The target is the beta-lactamase inhibitor (BLIP) from Gallaecimonas.

Target sequence: MKRWILPFALMAALAGCSKVTLENYDKLSVGMKKADVEALLGKADSCGDAVLKAQSCQWKSGDKTITVQFLGDTVAVYSRAGF

Starting nanobody, numbered sequentially along the chain: QVQLQESGGGLVQAGGSLRLSCAASGTTFTPFVMGWYRQAPGKERELVAGILNDGTATYADSVKSRFTISRDNAKNTVYLQMNSLKPEDTAVYYCAAVQIRGILTSYWGQGTQVTVSS

A model of the two together, with the target as the first chain:
Amino acid sequence: MKRWILPFALMAALAGCSKVTLENYDKLSVGMKKADVEALLGKADSCGDAVLKAQSCQWKSGDKTITVQFLGDTVAVYSRAGF
Amino acid sequence: QVQLQESGGGLVQAGGSLRLSCAASGTTFTPFVMGWYRQAPGKERELVAGILNDGTATYADSVKSRFTISRDNAKNTVYLQMNSLKPEDTAVYYCAAVQIRGILTSYWGQGTQVTVSS
């Protein structure tokens, strides 16, 4: 059974690993679509209300945080903390 | 301590014009975006127009070509020039501002009445 079963922890790591990484942060760009940000980072852990089409969303893993400020459906500003 | 002060509302005949102003006080920084919402009696509040600190503007389809938003960053003031006013533009107009300093913070004015008579 070990030959046909990947260790469950390894499968979970490949499928459910945190995408809050410096490598993925470096792939962000201004003008990027929100859908593409979510494809890269996963669904945001939290988003505030949109006001004047501005909305802040955060992705967190431990002490690491990526913050993206959207205008409509595109990235206007992004930053990181805890890396 | 940030306050938004609206002015320029009032009663106007259909086809007329009004200019709304909204100044942000109690701050030394320029808001990321400023703009206007409106709410007519019995309706949900809707976005009218917004303008970024770089001058990029967006409009609701219902006011496009008739309304022009502008801002003076030195005065932290946003303006809404409303031309060719229609009775359906009758609403309370609310100024809003958004600031990004680590977190996103929003501010709202108390509203100014615009009434367009037929």

All structures and effects on binding here come from prediction, not measurement.

## Mutant 1

Per the prediction, p.Phe32Gly/p.Ser106Leu appears to compromise binding severely. In the template, the starting nanobody, CDR1 Phe32 lies against target Ala54 and Ala76, and CDR3 Ser106 against target Val51. The mutant has no reliable pose. Removing the ring may leave a gap, or leucine may crowd Val51.

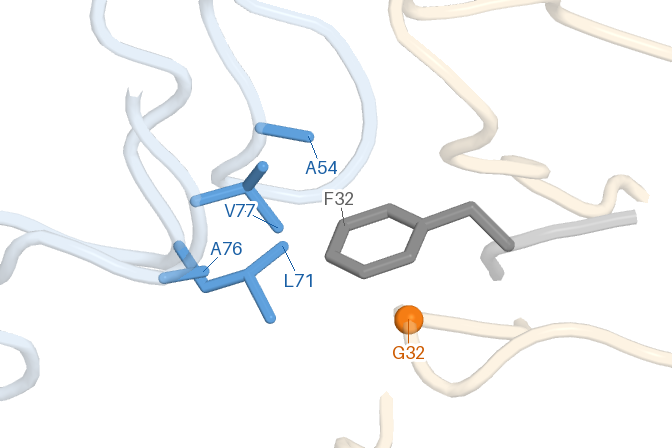
p.Phe32Gly near target Ala54, Leu71, Ala76 and Val77, with the old side chain gray, the new orange and target residues blue. Throughout, dashed lines are the polar contacts of just the one model drawn; the discussion ignores those that don't recur across predictions.

## Mutant 2

p.Val33Phe/p.Gly102Tyr/p.Leu104Ile is a large predicted loss for binding. In the template, CDR1 Val33 meets the target's loop residue Leu52, while in CDR3 Gly102 grazes target Gln69 and Leu104 covers the target's Ala54–Ser56 strand. No convincing complex forms, perhaps because the added rings do not fit.

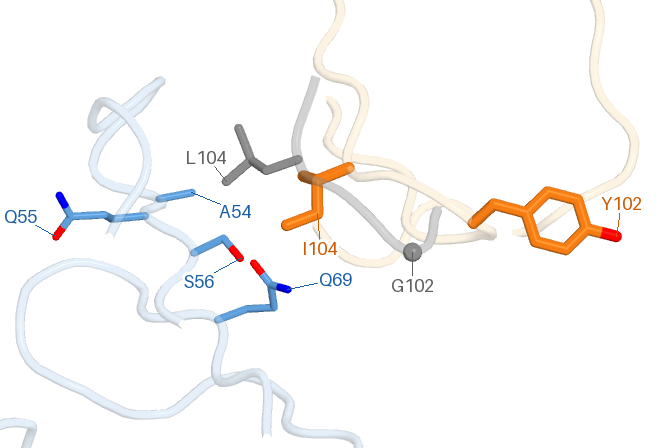
p.Leu104Ile/p.Gly102Tyr beside target Ala54, Gln55, Ser56 and Gln69.

## Mutant 3

Let's talk about p.Gly102His/p.Leu104Arg. It is expected to hurt binding. Arginine brings a charge where leucine gave the target strand nonpolar cover, and histidine removes glycine's flexibility near target Gln69. Either could matter, but the pose is too uncertain to tell.

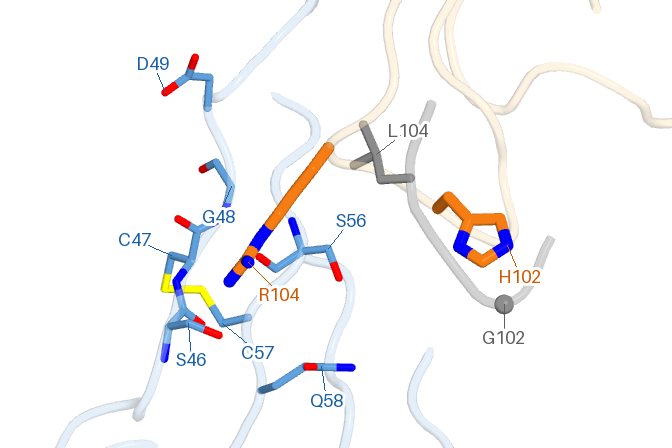
p.Leu104Arg/p.Gly102His laid onto the template's pose, near target Asp49, Ser56 and Gln58.

## Mutant 4

p.Ala96Phe/p.Gly102Trp/p.Leu104Gln appears highly detrimental to predicted binding. CDR3 Ala96 sits against target Leu52 in the template, possibly with no room for a ring. The mutant also adds bulk near target Gln69 and makes binder position 104 polar. Without a dependable pose, these effects cannot be separated.

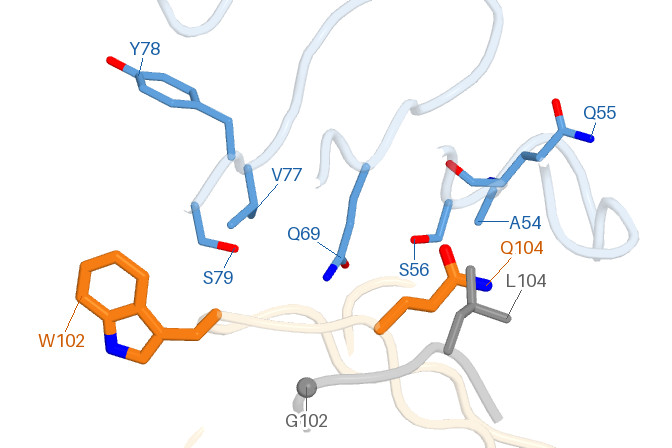
p.Leu104Gln/p.Gly102Trp with target Ala54–Ser56, Gln69 and Val77–Ser79.

## Mutant 5

The model says p.Val33Lys/p.Thr58Asp/p.Ile103Gly strengthens the interface. Lys33 keeps valine's packing on target Leu52 and adds a hydrogen bond to its backbone. In CDR2, where Thr58 had no stable contact, Asp58 forms a salt bridge with target Lys53. Gly103 brushes target Gln69, whereas isoleucine had no lasting partner, and binder Ile100 now reaches target Leu71. The new polar pairings may help, though no mutation is isolated. This mutant becomes the template.

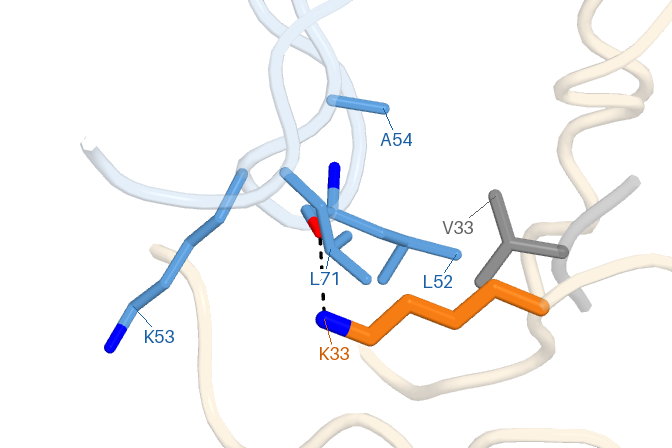
p.Val33Lys beside target Leu52, Lys53, Ala54 and Leu71.

## Mutant 6

Computed for p.Lys33Tyr/p.Val98Met/p.Leu104Gln: much weaker binding. The mutations replace the lysine bonded to target Leu52, the compact CDR3 valine nestled against target Val51, Leu52 and Ala54, and the leucine over the target strand. The mutant cannot be placed reliably. Larger side chains may crowd the target loop.

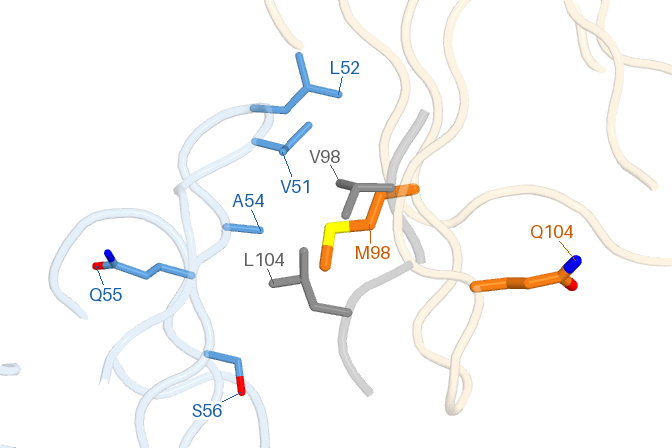
p.Leu104Gln/p.Val98Met laid onto the template's pose, with target Val51, Leu52 and Ala54–Ser56.

## Mutant 7

Per the prediction, p.Leu52Phe/p.Val98Ala/p.Gly102Glu appears to compromise binding badly. The binder's own Leu52, in CDR2, only grazes target Leu71 in the template, as Gly102 does target Gln69. Both grow, while Ala98 offers less surface to target Val51, Leu52 and Ala54. Lost packing is plausible, but no trustworthy pose confirms it.

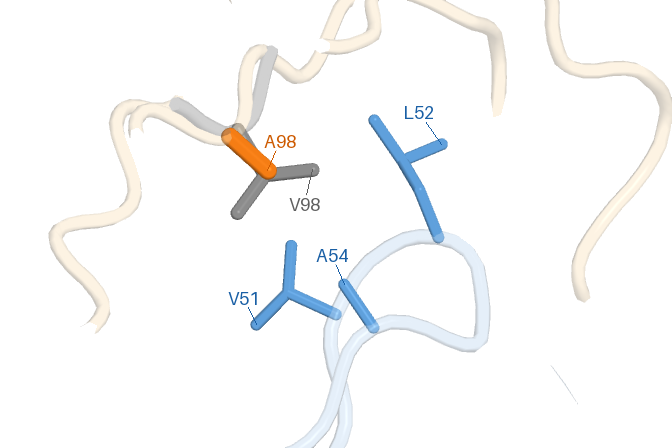
p.Val98Ala next to target Val51, Leu52 and Ala54.

## Mutant 8

p.Arg101Glu/p.Leu104Phe is a predicted gain for binding. Phe104 retains leucine's contacts with target Ala54, Gln55 and Ser56 and extends to Val51 and Gln69. CDR3 position 101 stays peripheral, trading a light touch on target Gln69 for one on Val77. The broad ring probably covers the strands better, although the charge reversal may contribute. Both mutations enter the template.

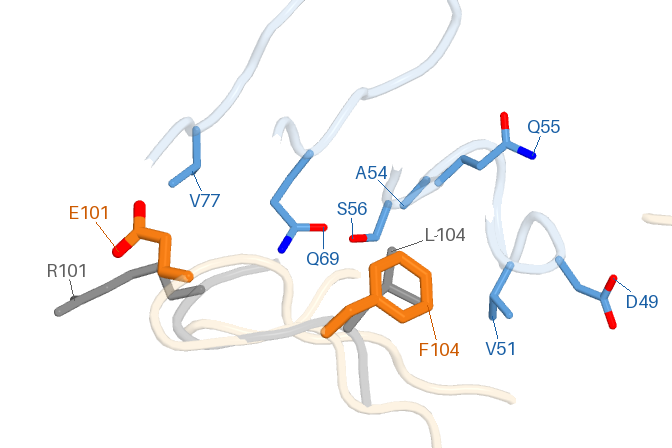
p.Leu104Phe/p.Arg101Glu with target Val51, Ala54–Ser56, Gln69 and Val77.

## Mutant 9

Let's talk about p.Gly35Tyr/p.Leu52Glu/p.Phe104Leu. It is expected to hurt binding greatly. Tyrosine adds bulk where CDR1 Gly35 skims target Leu52, and glutamate puts charge where binder Leu52 now rests on target Leu71. No credible pose remains. Earlier templates tolerate Leu104, so that reversion is unlikely to be the whole explanation.

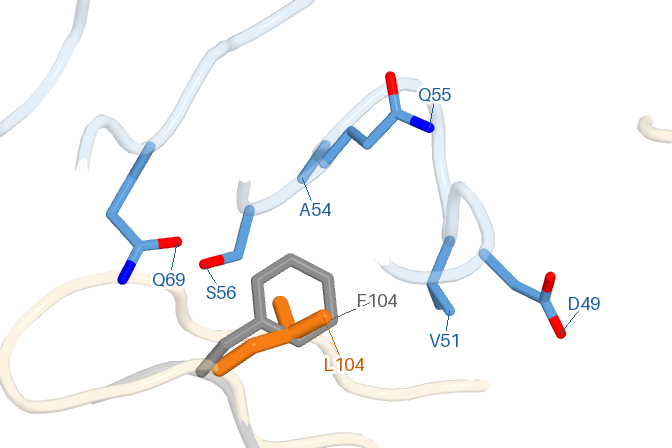
p.Phe104Leu laid onto the template's pose, near target Val51, Ala54–Ser56 and Gln69.

## Mutant 10

p.Phe104Tyr/p.Thr105Ser appears detrimental to predicted binding. Tyr104 stays on target Ala54–Ser56 and hydrogen-bonds to the backbone of Asp49 and Ala54, but loses phenylalanine's packing on Val51 and Gln69. Neither residue at binder position 105 engages the target steadily. The new bonds may not repay the lost packing and the cost of burying a hydroxyl.

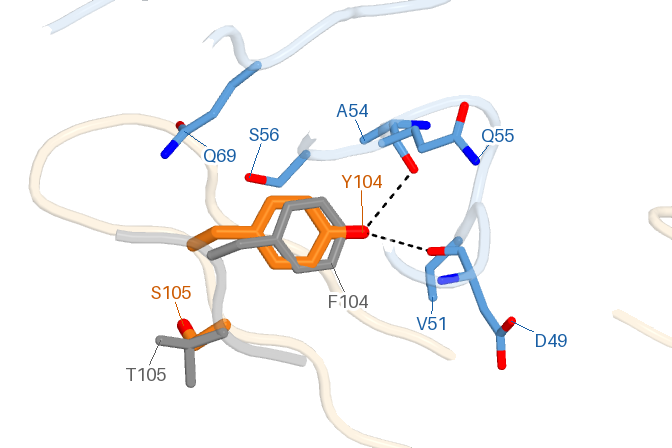
p.Phe104Tyr/p.Thr105Ser with target Asp49, Val51, Ala54–Ser56 and Gln69.

## Mutant 11

The model says p.Lys33Val/p.Ala57Pro strengthens the interface. The restored Val33 still meets target Leu52, without lysine's hydrogen bond, so that bond is evidently dispensable. CDR2 Pro57, like alanine, has no stable target contact. Binder Phe32 gains packing on target Leu71, while Val98 loses target Leu52. The contacts do not clearly explain the gain, though proline may stiffen CDR2. This mutant is the new template.

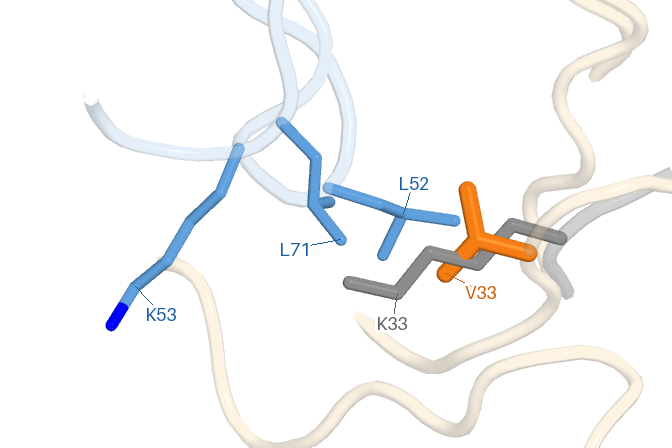
p.Lys33Val beside target Leu52, Lys53 and Leu71.

## Mutant 12

Computed for p.Phe32Leu/p.Ile100Leu/p.Gly103Leu: weaker binding. Leu32 loses phenylalanine's contact with target Leu71. The template's Ile100 lies against target Gln69 and Val77, with a backbone hydrogen bond to Gln69, but Leu100 keeps only Val77. Gln69 instead packs with binder Leu103 and bonds to the backbones of Gly102 and Phe104. Binder Val98 regains target Leu52, and Phe104 leaves target Ser56. The rearranged CDR3 apparently does not make up for the losses.

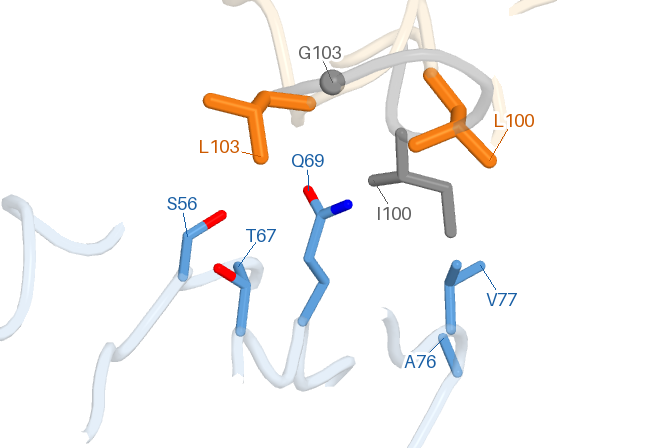
p.Ile100Leu/p.Gly103Leu near target Ser56, Gln69, Ala76 and Val77.

## Mutant 13

Per the prediction, p.Phe32Leu/p.Gly35Gln appears to compromise binding severely. The ring on target Leu71 is removed again, and a long polar side chain replaces the glycine beside target Leu52. The pose becomes unreliable. Since mutant 12 keeps a pose with Leu32, crowding by Gln35 is a reasonable suspect.

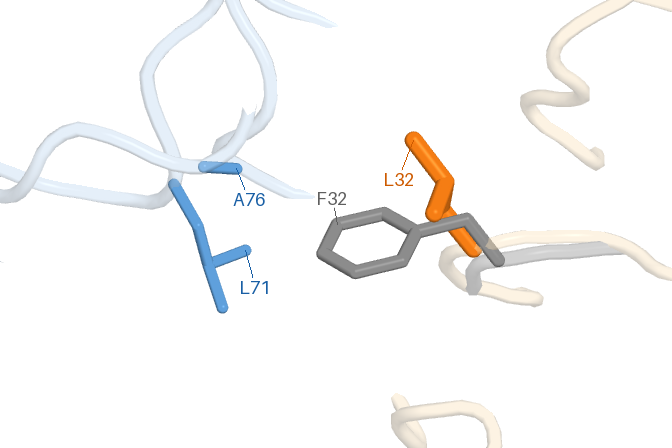
p.Phe32Leu laid onto the template's pose, with target Leu71 and Ala76.

## Mutant 14

p.Ile100Ala/p.Phe104Tyr is a predicted loss for binding. Ala100 keeps none of isoleucine's hold on target Gln69 and Val77, probably being too short. Tyr104 retains target Ala54, Gln55 and Gln69 but swaps Ser56 for Phe70, hydrogen-bonding to its backbone. Again tyrosine finds a polar partner without an overall benefit.

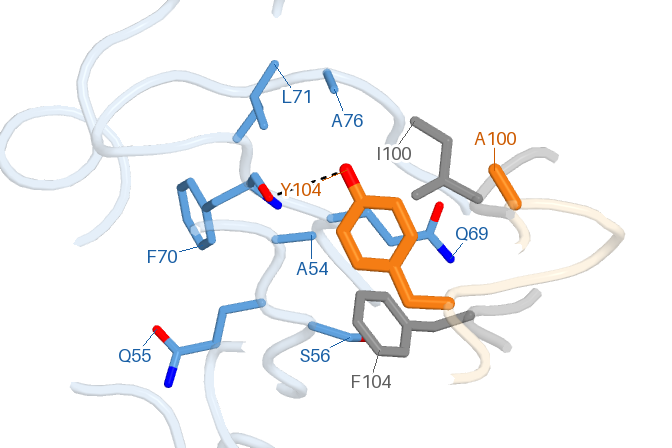
p.Phe104Tyr/p.Ile100Ala with target Ala54–Ser56 and Gln69–Leu71.

## Mutant 15

Let's talk about p.Gly35Ser/p.Phe104Leu/p.Ser106Thr. It is expected to hurt binding greatly. Serine and threonine add a little bulk beside target Leu52 and Val51, respectively, while leucine offers the target strands less surface than phenylalanine. No dependable pose emerges. The fit around the target loop may be too snug for even small additions.

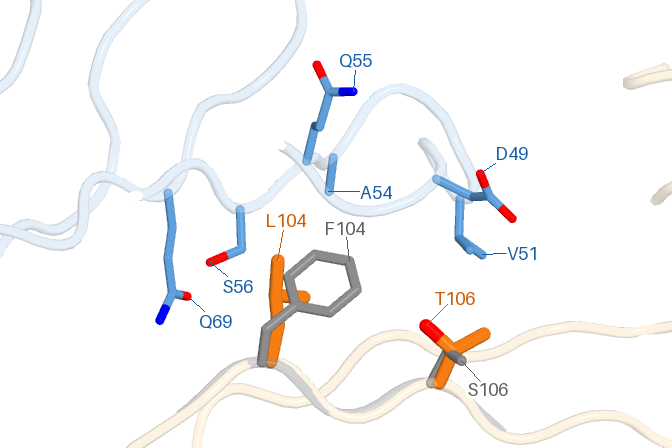
p.Phe104Leu/p.Ser106Thr laid onto the template's pose, near target Val51, Ala54–Ser56 and Gln69.

## Mutant 16

p.Ile100Val/p.Phe104Pro appears highly detrimental to predicted binding. Val100 still touches target Gln69 but loses the backbone hydrogen bond and Val77. Pro104 keeps only target Ser56. Binder Phe32 moves from target Leu71 to Ala54, Gln69 and Val77. This suggests the nanobody shifts as CDR3 loses coverage and proline constrains its backbone.

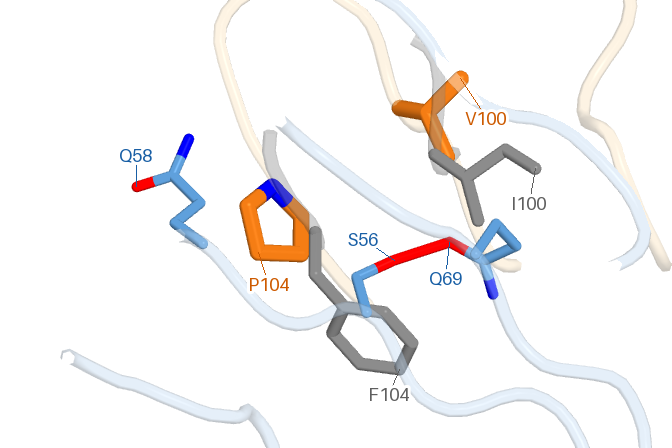
p.Phe104Pro/p.Ile100Val near target Ser56, Gln58 and Gln69, with the old binder laid onto the new pose.

## Mutant 17

The model says p.Phe32Asn/p.Gly35Glu/p.Phe104Thr greatly weakens the interface. Small polar residues replace the rings on target Leu71 and on target Ala54–Ser56 and Gln69, and a charge appears beside target Leu52. The complex has no well-defined pose, plausibly because all these changes disrupt nonpolar packing.

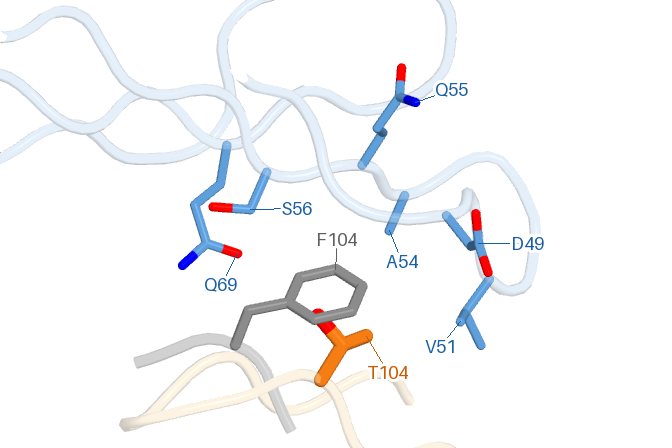
p.Phe104Thr with target Val51, Ala54–Ser56 and Gln69.

## Final design and target preferences

The best design is mutant 11, which carries p.Ala57Pro/p.Thr58Asp/p.Arg101Glu/p.Ile103Gly/p.Leu104Phe relative to the start. Its predicted binding is far better than the starting nanobody's, with moderate confidence in the interface.

Final sequence: QVQLQESGGGLVQAGGSLRLSCAASGTTFTPFVMGWYRQAPGKERELVAGILNDGTPDYADSVKSRFTISRDNAKNTVYLQMNSLKPEDTAVYYCAAVQIEGGFTSYWGQGTQVTVSS

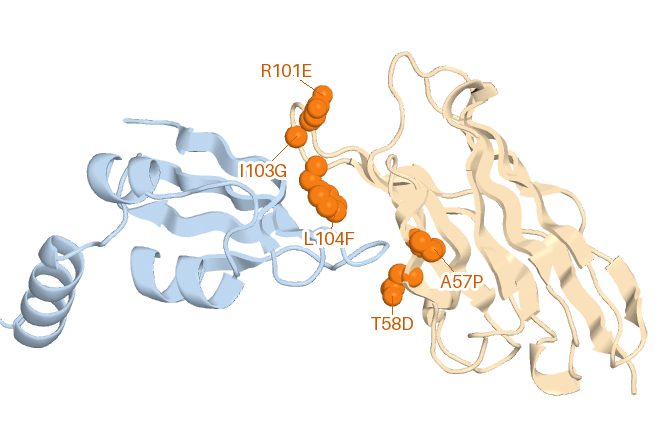
The final complex, with the target pale blue, the binder pale orange and side chains that differ from the start as orange spheres.

The predictions favor a snug, mostly nonpolar fit around the target's Val51–Lys53 loop. Binder Val33, Ala96 and framework Tyr37 and Leu47 surround target Leu52, with Tyr37 bonding to its backbone. Binder Val98, Ser106 and framework Trp108 meet target Val51. An acidic side chain at binder position 58 complements target Lys53.

On the target's strands, the predictions favor broad hydrophobic cover: binder Phe104 over Ala54–Ser56 and Gln69, Ile100 against Gln69 and Val77, and Phe32 and binder Leu52 against Leu71. Binder Pro57, Glu101 and Gly103 accompany gains without a clear contact-based reason.

The predictions disfavor replacing binder Gly35 or Gly102, adding rings at 33 or 96, changing Phe32 or Ile100, and putting polar residues or proline at 104, even when tyrosine there adds hydrogen bonds. Every mutant combines several mutations, so these preferences for individual positions remain inferences.